# A helical minibinder against bacteriohemerythrin

The target was a bacteriohemerythrin from Fundidesulfovibrio, a member of a family of helical non-heme iron proteins. The site lay mostly on its helices, where exposed leucines and aromatic side chains were bordered by charged residues.

Target sequence: MPVIQWEERMSVGVYLIDEQHRELVGLINAIDHAVDRGAGRDEVSRYIRRFYDYTTTHFKTEESLMDHATYPEYFTQVREHLDCSLKALEFHRRFVEESDFDLKAFLDYIVAWFINHTVGIDQTLADHLLKRGLQDRMR

Starting binder sequence: MSKFKKVEDKIKKLEEEAKRKEDNREFLRALKEFLKEMEREYEEPKKTNDSEARRPAIEYFKELREILEELAEILFKEDERRRQ

Backbone model:
Amino acid sequence: MPVIQWEERMSVGVYLIDEQHRELVGLINAIDHAVDRGAGRDEVSRYIRRFYDYTTTHFKTEESLMDHATYPEYFTQVREHLDCSLKALEFHRRFVEESDFDLKAFLDYIVAWFINHTVGIDQTLADHLLKRGLQDRMR
Amino acid sequence: MSKFKKVEDKIKKLEEEAKRKEDNREFLRALKEFLKEMEREYEEPKKTNDSEARRPAIEYFKELREILEELAEILFKEDERRRQ
Repeated sequence: MPVIQWEERMSVGVYLIDEQHRELVGLINAIDHAVDRGAGRDEVSRYIRRFYDYTTTHFKTEESLMDHATYPEYFTQVREHLDCSLKALEFHRRFVEESDFDLKAFLDYIVAWFINHTVGIDQTLADHLLKRGLQDRMR
Repeated sequence: MSKFKKVEDKIKKLEEEAKRKEDNREFLRALKEFLKEMEREYEEPKKTNDSEARRPAIEYFKELREILEELAEILFKEDERRRQ
């Protein structure tokens, strides 16, 4: 049972962004599945590292699109991305350092973040790209 | 230029702390405080459409992203070393 099921309301209508959001869903579900089946801490850590690395790729993609599109909310969204990256690093460090770290709370946080990021923040970016005809820049 | 020197000096201090400290909590806290300080020094231009203010600010945040990636790699490598 995945912690996030992809729903069509999560689609923002920009192929590259939607594709990357689907990848993030898969990585979040992989972390949850590894924890549920009792995977060793090294394996869970590797999934968390993959999630962090892919969020970095995803944020850089959006930041590039925002720059090219002269997106008015560029600085607001870049700051949200940096805060998210820092939070993910903090959770990974705590997972490694604290044997009783509440990984469920971490998963709840990134699930909530993902929903808010996709449904709210990225929808505004996608609408801007679509108005400008820039939705296909990354073919 | 002097703005970037202050940033560079702070990053070097954080890197040295990461290499010497056993507990990465202080490193991550210092990194978070550093980013908050940089946000305050580089307040978003009141007119984000002002091209003279916009381009330097964008380049500054791109550099912050790259610095964060370098520091994250140091953190991940140190965590792997501690598990060995």

The 84-residue binder met the site with its second and third helices. Each trial made several mutations in the template, the best design up to that point, and was compared with it. All structures and binding effects here came from computation, and none was measured.

## The center of the interface and its margins

Trial 1, E22D/E44P/L68E, was predicted to be neutral. Binder Leu68, in helix 3, had only grazed target Tyr52 and the nearby leucines, while glutamate hydrogen-bonded to Tyr52 and lay against target Ser85. Binder Pro44 gained contact with target Phe75 and Arg79, and loop position 22 stayed off the interface. The new contacts brought no net benefit, so the template was retained.

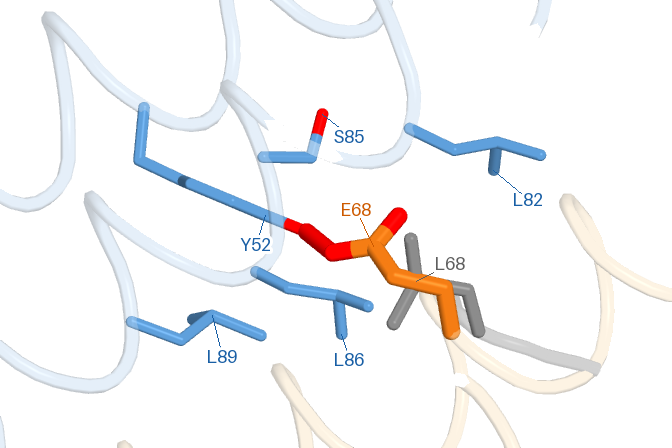
L68E beside target Tyr52, Leu82, Ser85, Leu86 and Leu89, with the old side chain gray, the new one orange and target residues blue. Dashes in these pictures mark polar contacts in a single prediction; the discussion ignores those that don't recur across predictions.

In trial 2, L31D/E44Y/I58F, computed binding went down sharply, and the mutations were discarded. Binder Leu31 in helix 2 had rested on target Leu86, and binder Ile58 in helix 3 on target Asp67, Tyr74 and Phe75; position 44 had made no lasting contact. The mutant could not be placed reliably, so its contacts were unknown. A charge against leucine or a ring crowding the aromatic patch could each have been costly.

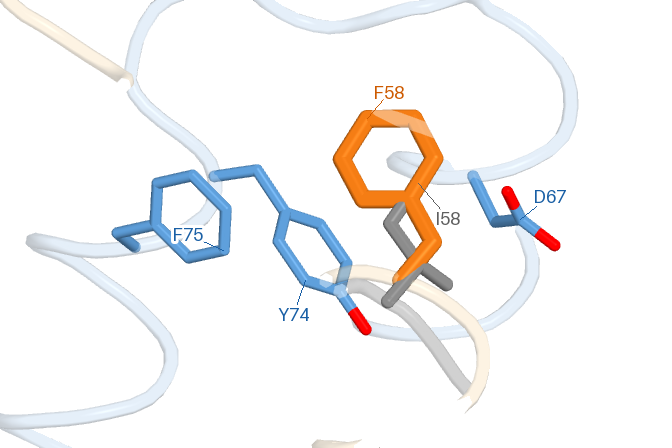
I58F with target Asp67, Tyr74 and Phe75.

P45A/K62L/R65K, trial 3, was predicted to weaken binding and was dropped. In helix 3, Leu62 gave up lysine's salt bridge to target Asp67. Binder Lys65 kept the bridge to target Glu63 and touched Leu82, but lacked arginine's hydrogen bond to Ser85 and its packing on Phe59 and Lys60. Binder position 45 contacted nothing steadily. The lost polar contacts may have mattered, though no mutation was isolated.

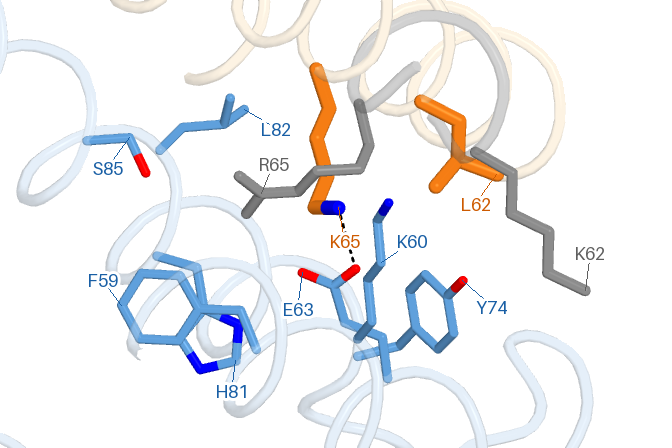
R65K and K62L with target Phe59, Lys60, Glu63, Tyr74 and Ser85.

Computed binding held level with R25K/K32T/E44A in trial 4, leaving the template in place. In helix 2, Lys25 lost arginine's packing on target Arg93 but remained near its like charge. Binder position 32 only brushed target Leu86 before and after, and position 44 stayed clear.

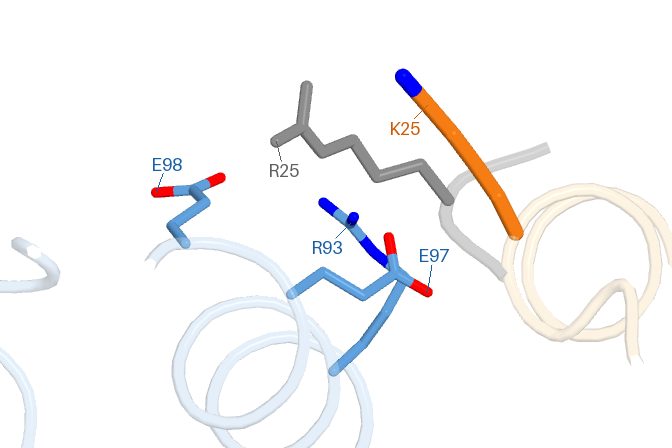
R25K near target Arg93, Glu97 and Glu98.

## The nonpolar strip and the adjoining loop

With R25K/F61L/K62L in trial 5, the modelled interface improved, and this became the template. Binder Leu61, in helix 3, kept phenylalanine's contacts with target Phe75, Val78 and Leu82 while releasing Arg79, which binder Leu35 now reached. Binder Lys25 lay against target Arg93, and Leu62 again gave up the bridge to target Asp67. R25K and K62L had already appeared in trials without a gain, which pointed tentatively to F61L. A smaller hydrophobic side chain may have let the helices settle more comfortably.

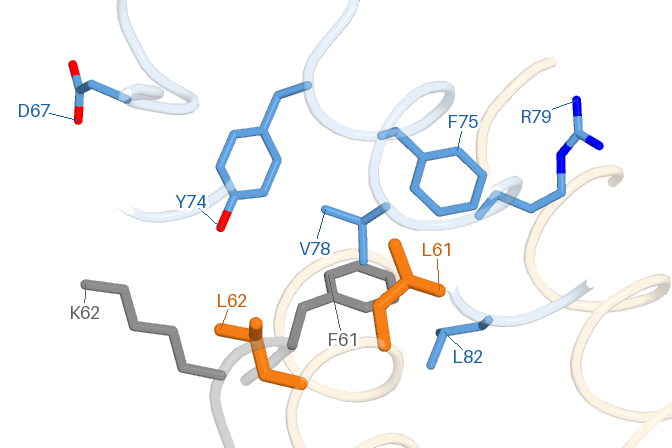
F61L and K62L with target Asp67, Tyr74, Phe75, Val78, Arg79 and Leu82.

Trial 6 introduced L31Q/Y42F/F76H, and the modelled interface deteriorated severely. Binder Phe76, in helix 3, had spanned target Arg49, Tyr52, Leu89 and His92. Histidine hydrogen-bonded to Arg49 and still met Tyr52, but reached neither Leu89 nor His92. Binder Gln31 stayed on target Leu86, and Phe42 on target Phe75. Making two hydrophobic contact residues polar was a plausible cause, and the set was abandoned.

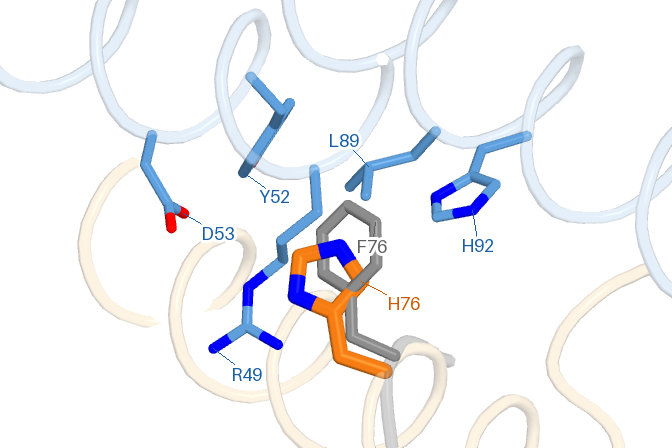
F76H among target Arg49, Tyr52, Leu89 and His92.

The mutations of trial 7, K32T/R55E/L68I, were predicted to be beneficial and were carried forward. Binder Glu55 hydrogen-bonded to His68 in the target's loop, which arginine had merely skimmed. Binder Ile68 sat on target Leu82 and Leu86, where leucine had met Ser85, Leu86 and Leu89. Binder Thr32 surrendered a salt bridge to target Glu90 but also removed a positive charge near target Lys87. Any of these could have contributed.

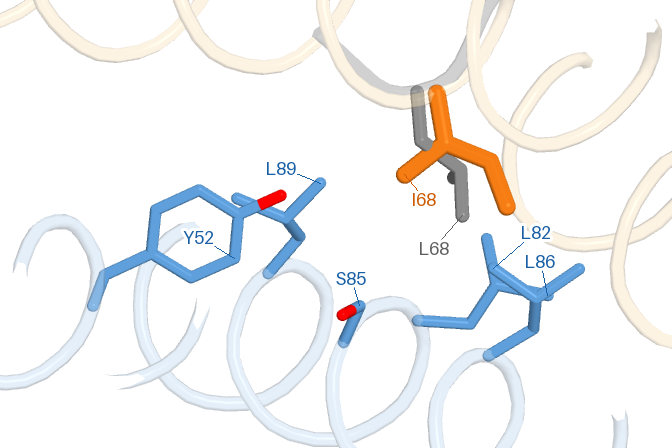
L68I with target Tyr52, Leu82, Ser85, Leu86 and Leu89.

Computed binding went up with R54M/A57L in trial 8, giving a new template. In helix 3, Arg54 had hydrogen-bonded to the backbone of target His68 and Tyr71, whereas methionine made no lasting contact. Binder Leu57 touched target Phe75 less than alanine had. Binder Lys46 gained a salt bridge to target Glu73, but the contacts did not readily explain the improvement.

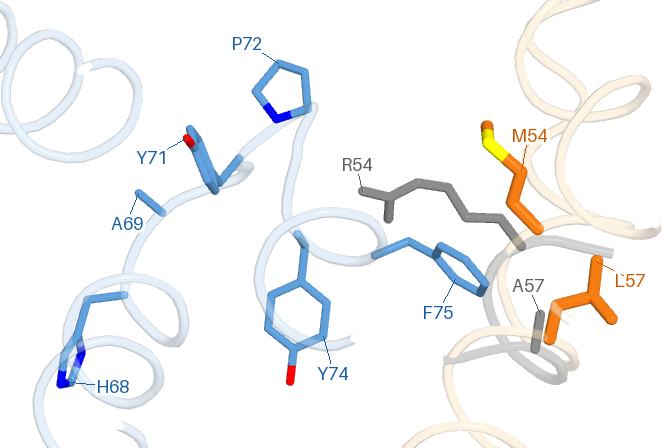
R54M and A57L beside target His68, Tyr71, Pro72 and Phe75.

R29K/L71H, in trial 9, made no appreciable difference to computed binding and was not kept. Neither binder position, in helices 2 and 3 respectively, engaged the target before or after. A salt bridge appeared between binder Glu73 and target Arg49 without a net gain.

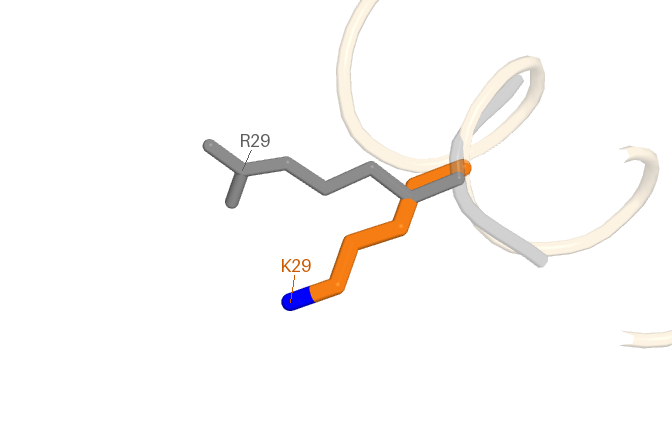
R29K, with no target residue close enough to be drawn.

## The polar contacts around the strip

Trial 10 changed the end of helix 3 with F76W/D79T/R83N, which was predicted to be neutral. Binder Trp76 kept phenylalanine's partners and added target Ile48. Binder Thr79 still touched target His92 but lost aspartate's hydrogen bond to it and the contact with Val96. Binder Asn83 replaced a salt bridge to target Asp42 with a hydrogen bond. Gains and losses may have cancelled, and the template stood.

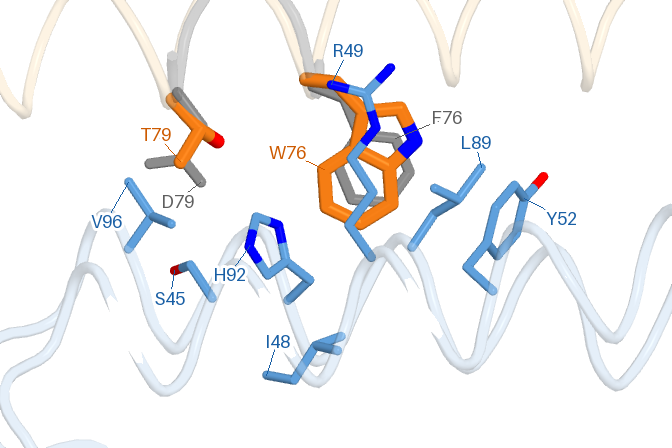
F76W and D79T with target Ile48, Arg49, Tyr52, Leu89, His92 and Val96.

E39L/E80G, trial 11, was predicted to weaken binding greatly and was rejected. Binder Glu39 in helix 2 had formed a salt bridge with target Arg79, and binder Glu80 in helix 3 another with target Arg49. Both disappeared and the binder shifted: Leu39 lay against target Leu82 and Asp83, with a backbone hydrogen bond to Arg79, while binder Leu28 left target Leu89. Glycine, which tends to destabilize helices, may have compounded the loss of charge pairing.

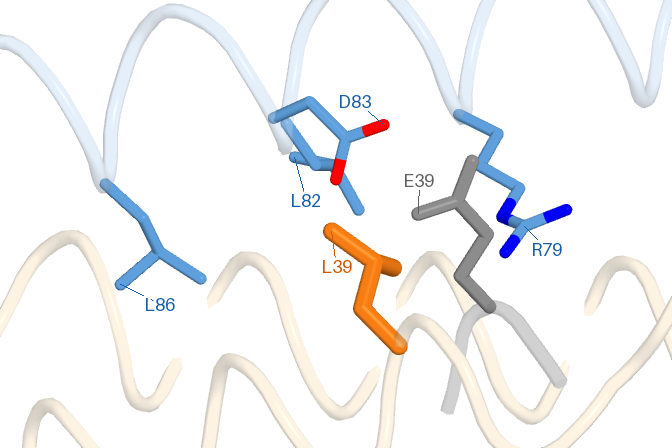
E39L with target Arg79, Leu82, Asp83 and Leu86, the old binder laid onto the new pose.

In trial 12, K25E/E80A left the modelled interface about as good as before, so the template was unchanged. Binder Glu25 still rested on target Arg93, but now approached the like charge of target Glu90. Binder Ala80 lost the bridge to target Arg49, which binder Glu73 took up. That bridge at position 80 therefore seemed dispensable, making its loss alone an unlikely explanation for trial 11.

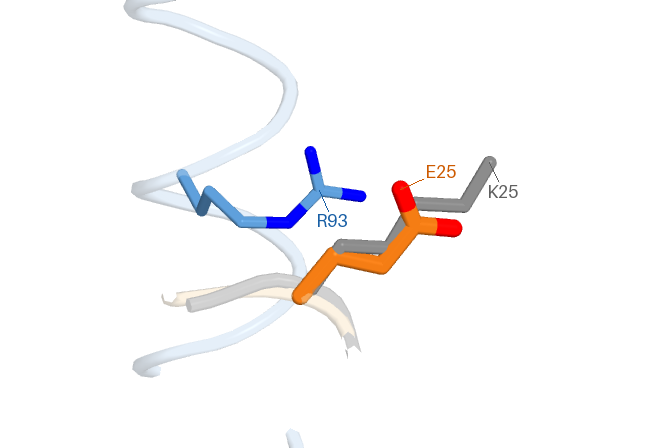
K25E next to target Arg93.

Computed binding went down in trial 13 with K25R/L62Y/E80S, and these were set aside. Binder Tyr62 packed against and hydrogen-bonded to target Tyr74, which leucine had hardly reached, but binder Ile58 lost target Phe75. Binder Arg25 lay against the like-charged target Arg93, and Ser80 made no bridge to target Arg49. Binder Asp79 also switched its hydrogen bond from target His92 to Ser45. The added aromatic contact apparently did not offset the other changes.

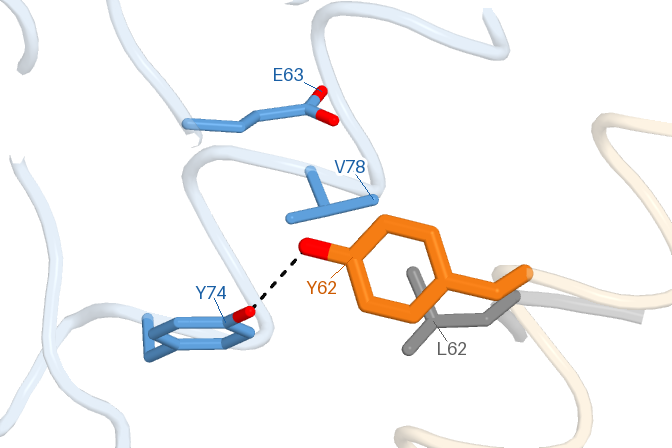
L62Y with target Glu63, Tyr74 and Val78.

## Target Phe75 and the flanking charges

V7I/M38I/A53L, in trial 14, was predicted to strengthen binding and became the template. In helix 2, Ile38 rested on target Phe75 as methionine had, and neighboring Glu39 now touched that ring too. Binder positions 7, in helix 1, and 53, in helix 3, stayed off the target. Better packing within the binder was possible, but the contacts revealed little about the cause.

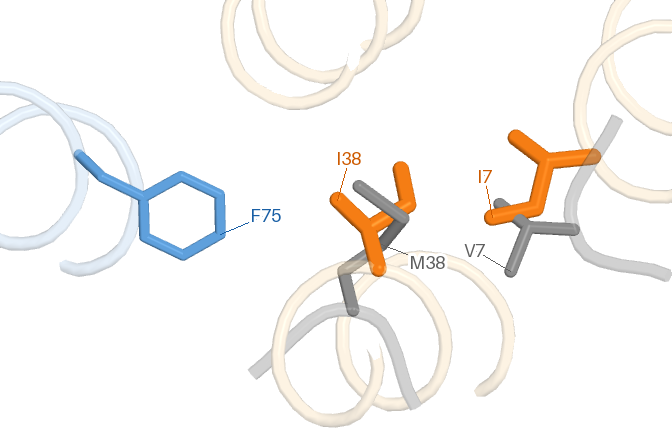
M38I and V7I, with target Phe75.

The L57Q/D79F/R83T mutations of trial 15 were predicted to be deleterious and were not adopted. Binder Phe79 lay on target His92, Arg93 and Val96, but could not make aspartate's hydrogen bonds to Ser45 and His92. Binder Thr83 touched target Asp42 and Val96, losing arginine's salt bridge to Asp42 and hydrogen bond to Ser45. Binder position 57 still only grazed target Phe75. Given the tolerance of Thr79 and Asn83 in trial 10, this end seemed to prefer some hydrogen bonding to packing alone.

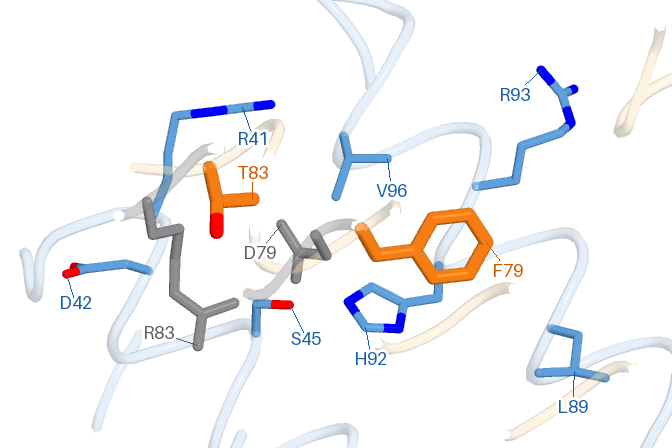
D79F and R83T with target Asp42, Ser45, His92, Arg93 and Val96.

Trial 16, E39D/R65K/E69P, was predicted to leave binding essentially unchanged, and the template was kept. Binder Asp39 preserved the salt bridge to target Arg79 while losing Phe75, and binder Lys65 preserved the bridge to target Glu63. Binder Pro69 lost glutamate's bridge to target Lys60, with no net penalty despite proline's poor fit in helices. The tolerance of Lys65 here suggested that it had not alone caused the decline in trial 3.

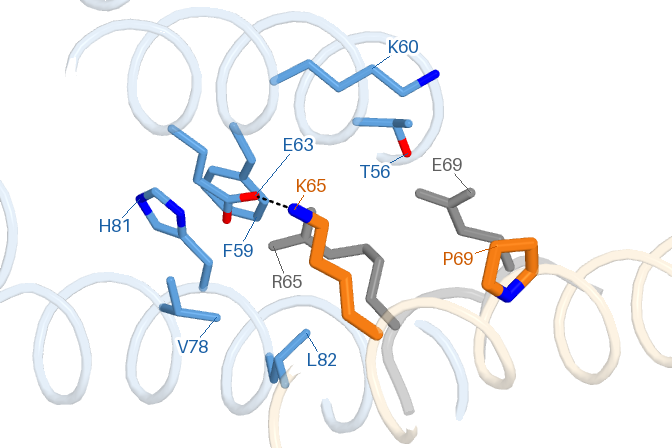
R65K and E69P with target Phe59, Lys60, Glu63 and Leu82.

## The interface as a whole

The best design was that of trial 14, which also carried the mutations of trials 5, 7 and 8. Its computed binding was far better than that of the starting design, and its interface was modelled with confidence.

Final binder sequence: MSKFKKIEDKIKKLEEEAKRKEDNKEFLRALTEFLKEIEREYEEPKKTNDSELMEPLIEYLLELREIIEELAEILFKEDERRRQ

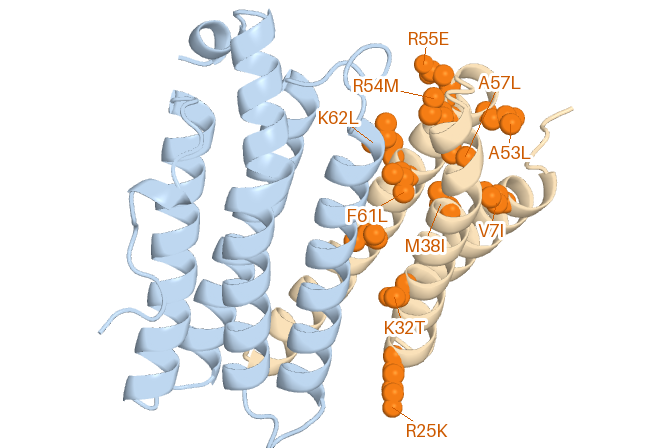
The whole final complex, with the target pale blue, the binder pale orange and side chains that differ from the start as orange spheres.

The predictions favored hydrophobic coverage of the strip formed by target Phe75, Val78, Leu82, Leu86 and Leu89. Binder Ile38, Tyr42 and Ile58 gathered around Phe75, while leucines at 28, 31, 35, 61, 64 and 75, together with Ile68, followed the strip. A large aromatic residue at binder position 76, phenylalanine or tryptophan, suited the surface between target Arg49, Tyr52, Leu89 and His92.

Around that core, the predictions favored an acid at binder position 39 for target Arg79, a base at 65 for target Glu63, glutamate at 55 for target His68, and polar side chains at 79 and 83 for target Asp42, Ser45 and His92. The salt bridges from binder positions 69 and 80 appeared more expendable.

The changes to avoid, each seen only in combination, were polar residues at binder position 31, histidine at 76, aromatic rings at 58, 62 or 79, and leucine at 39 together with glycine at 80. Added contacts alone did not reliably raise computed binding.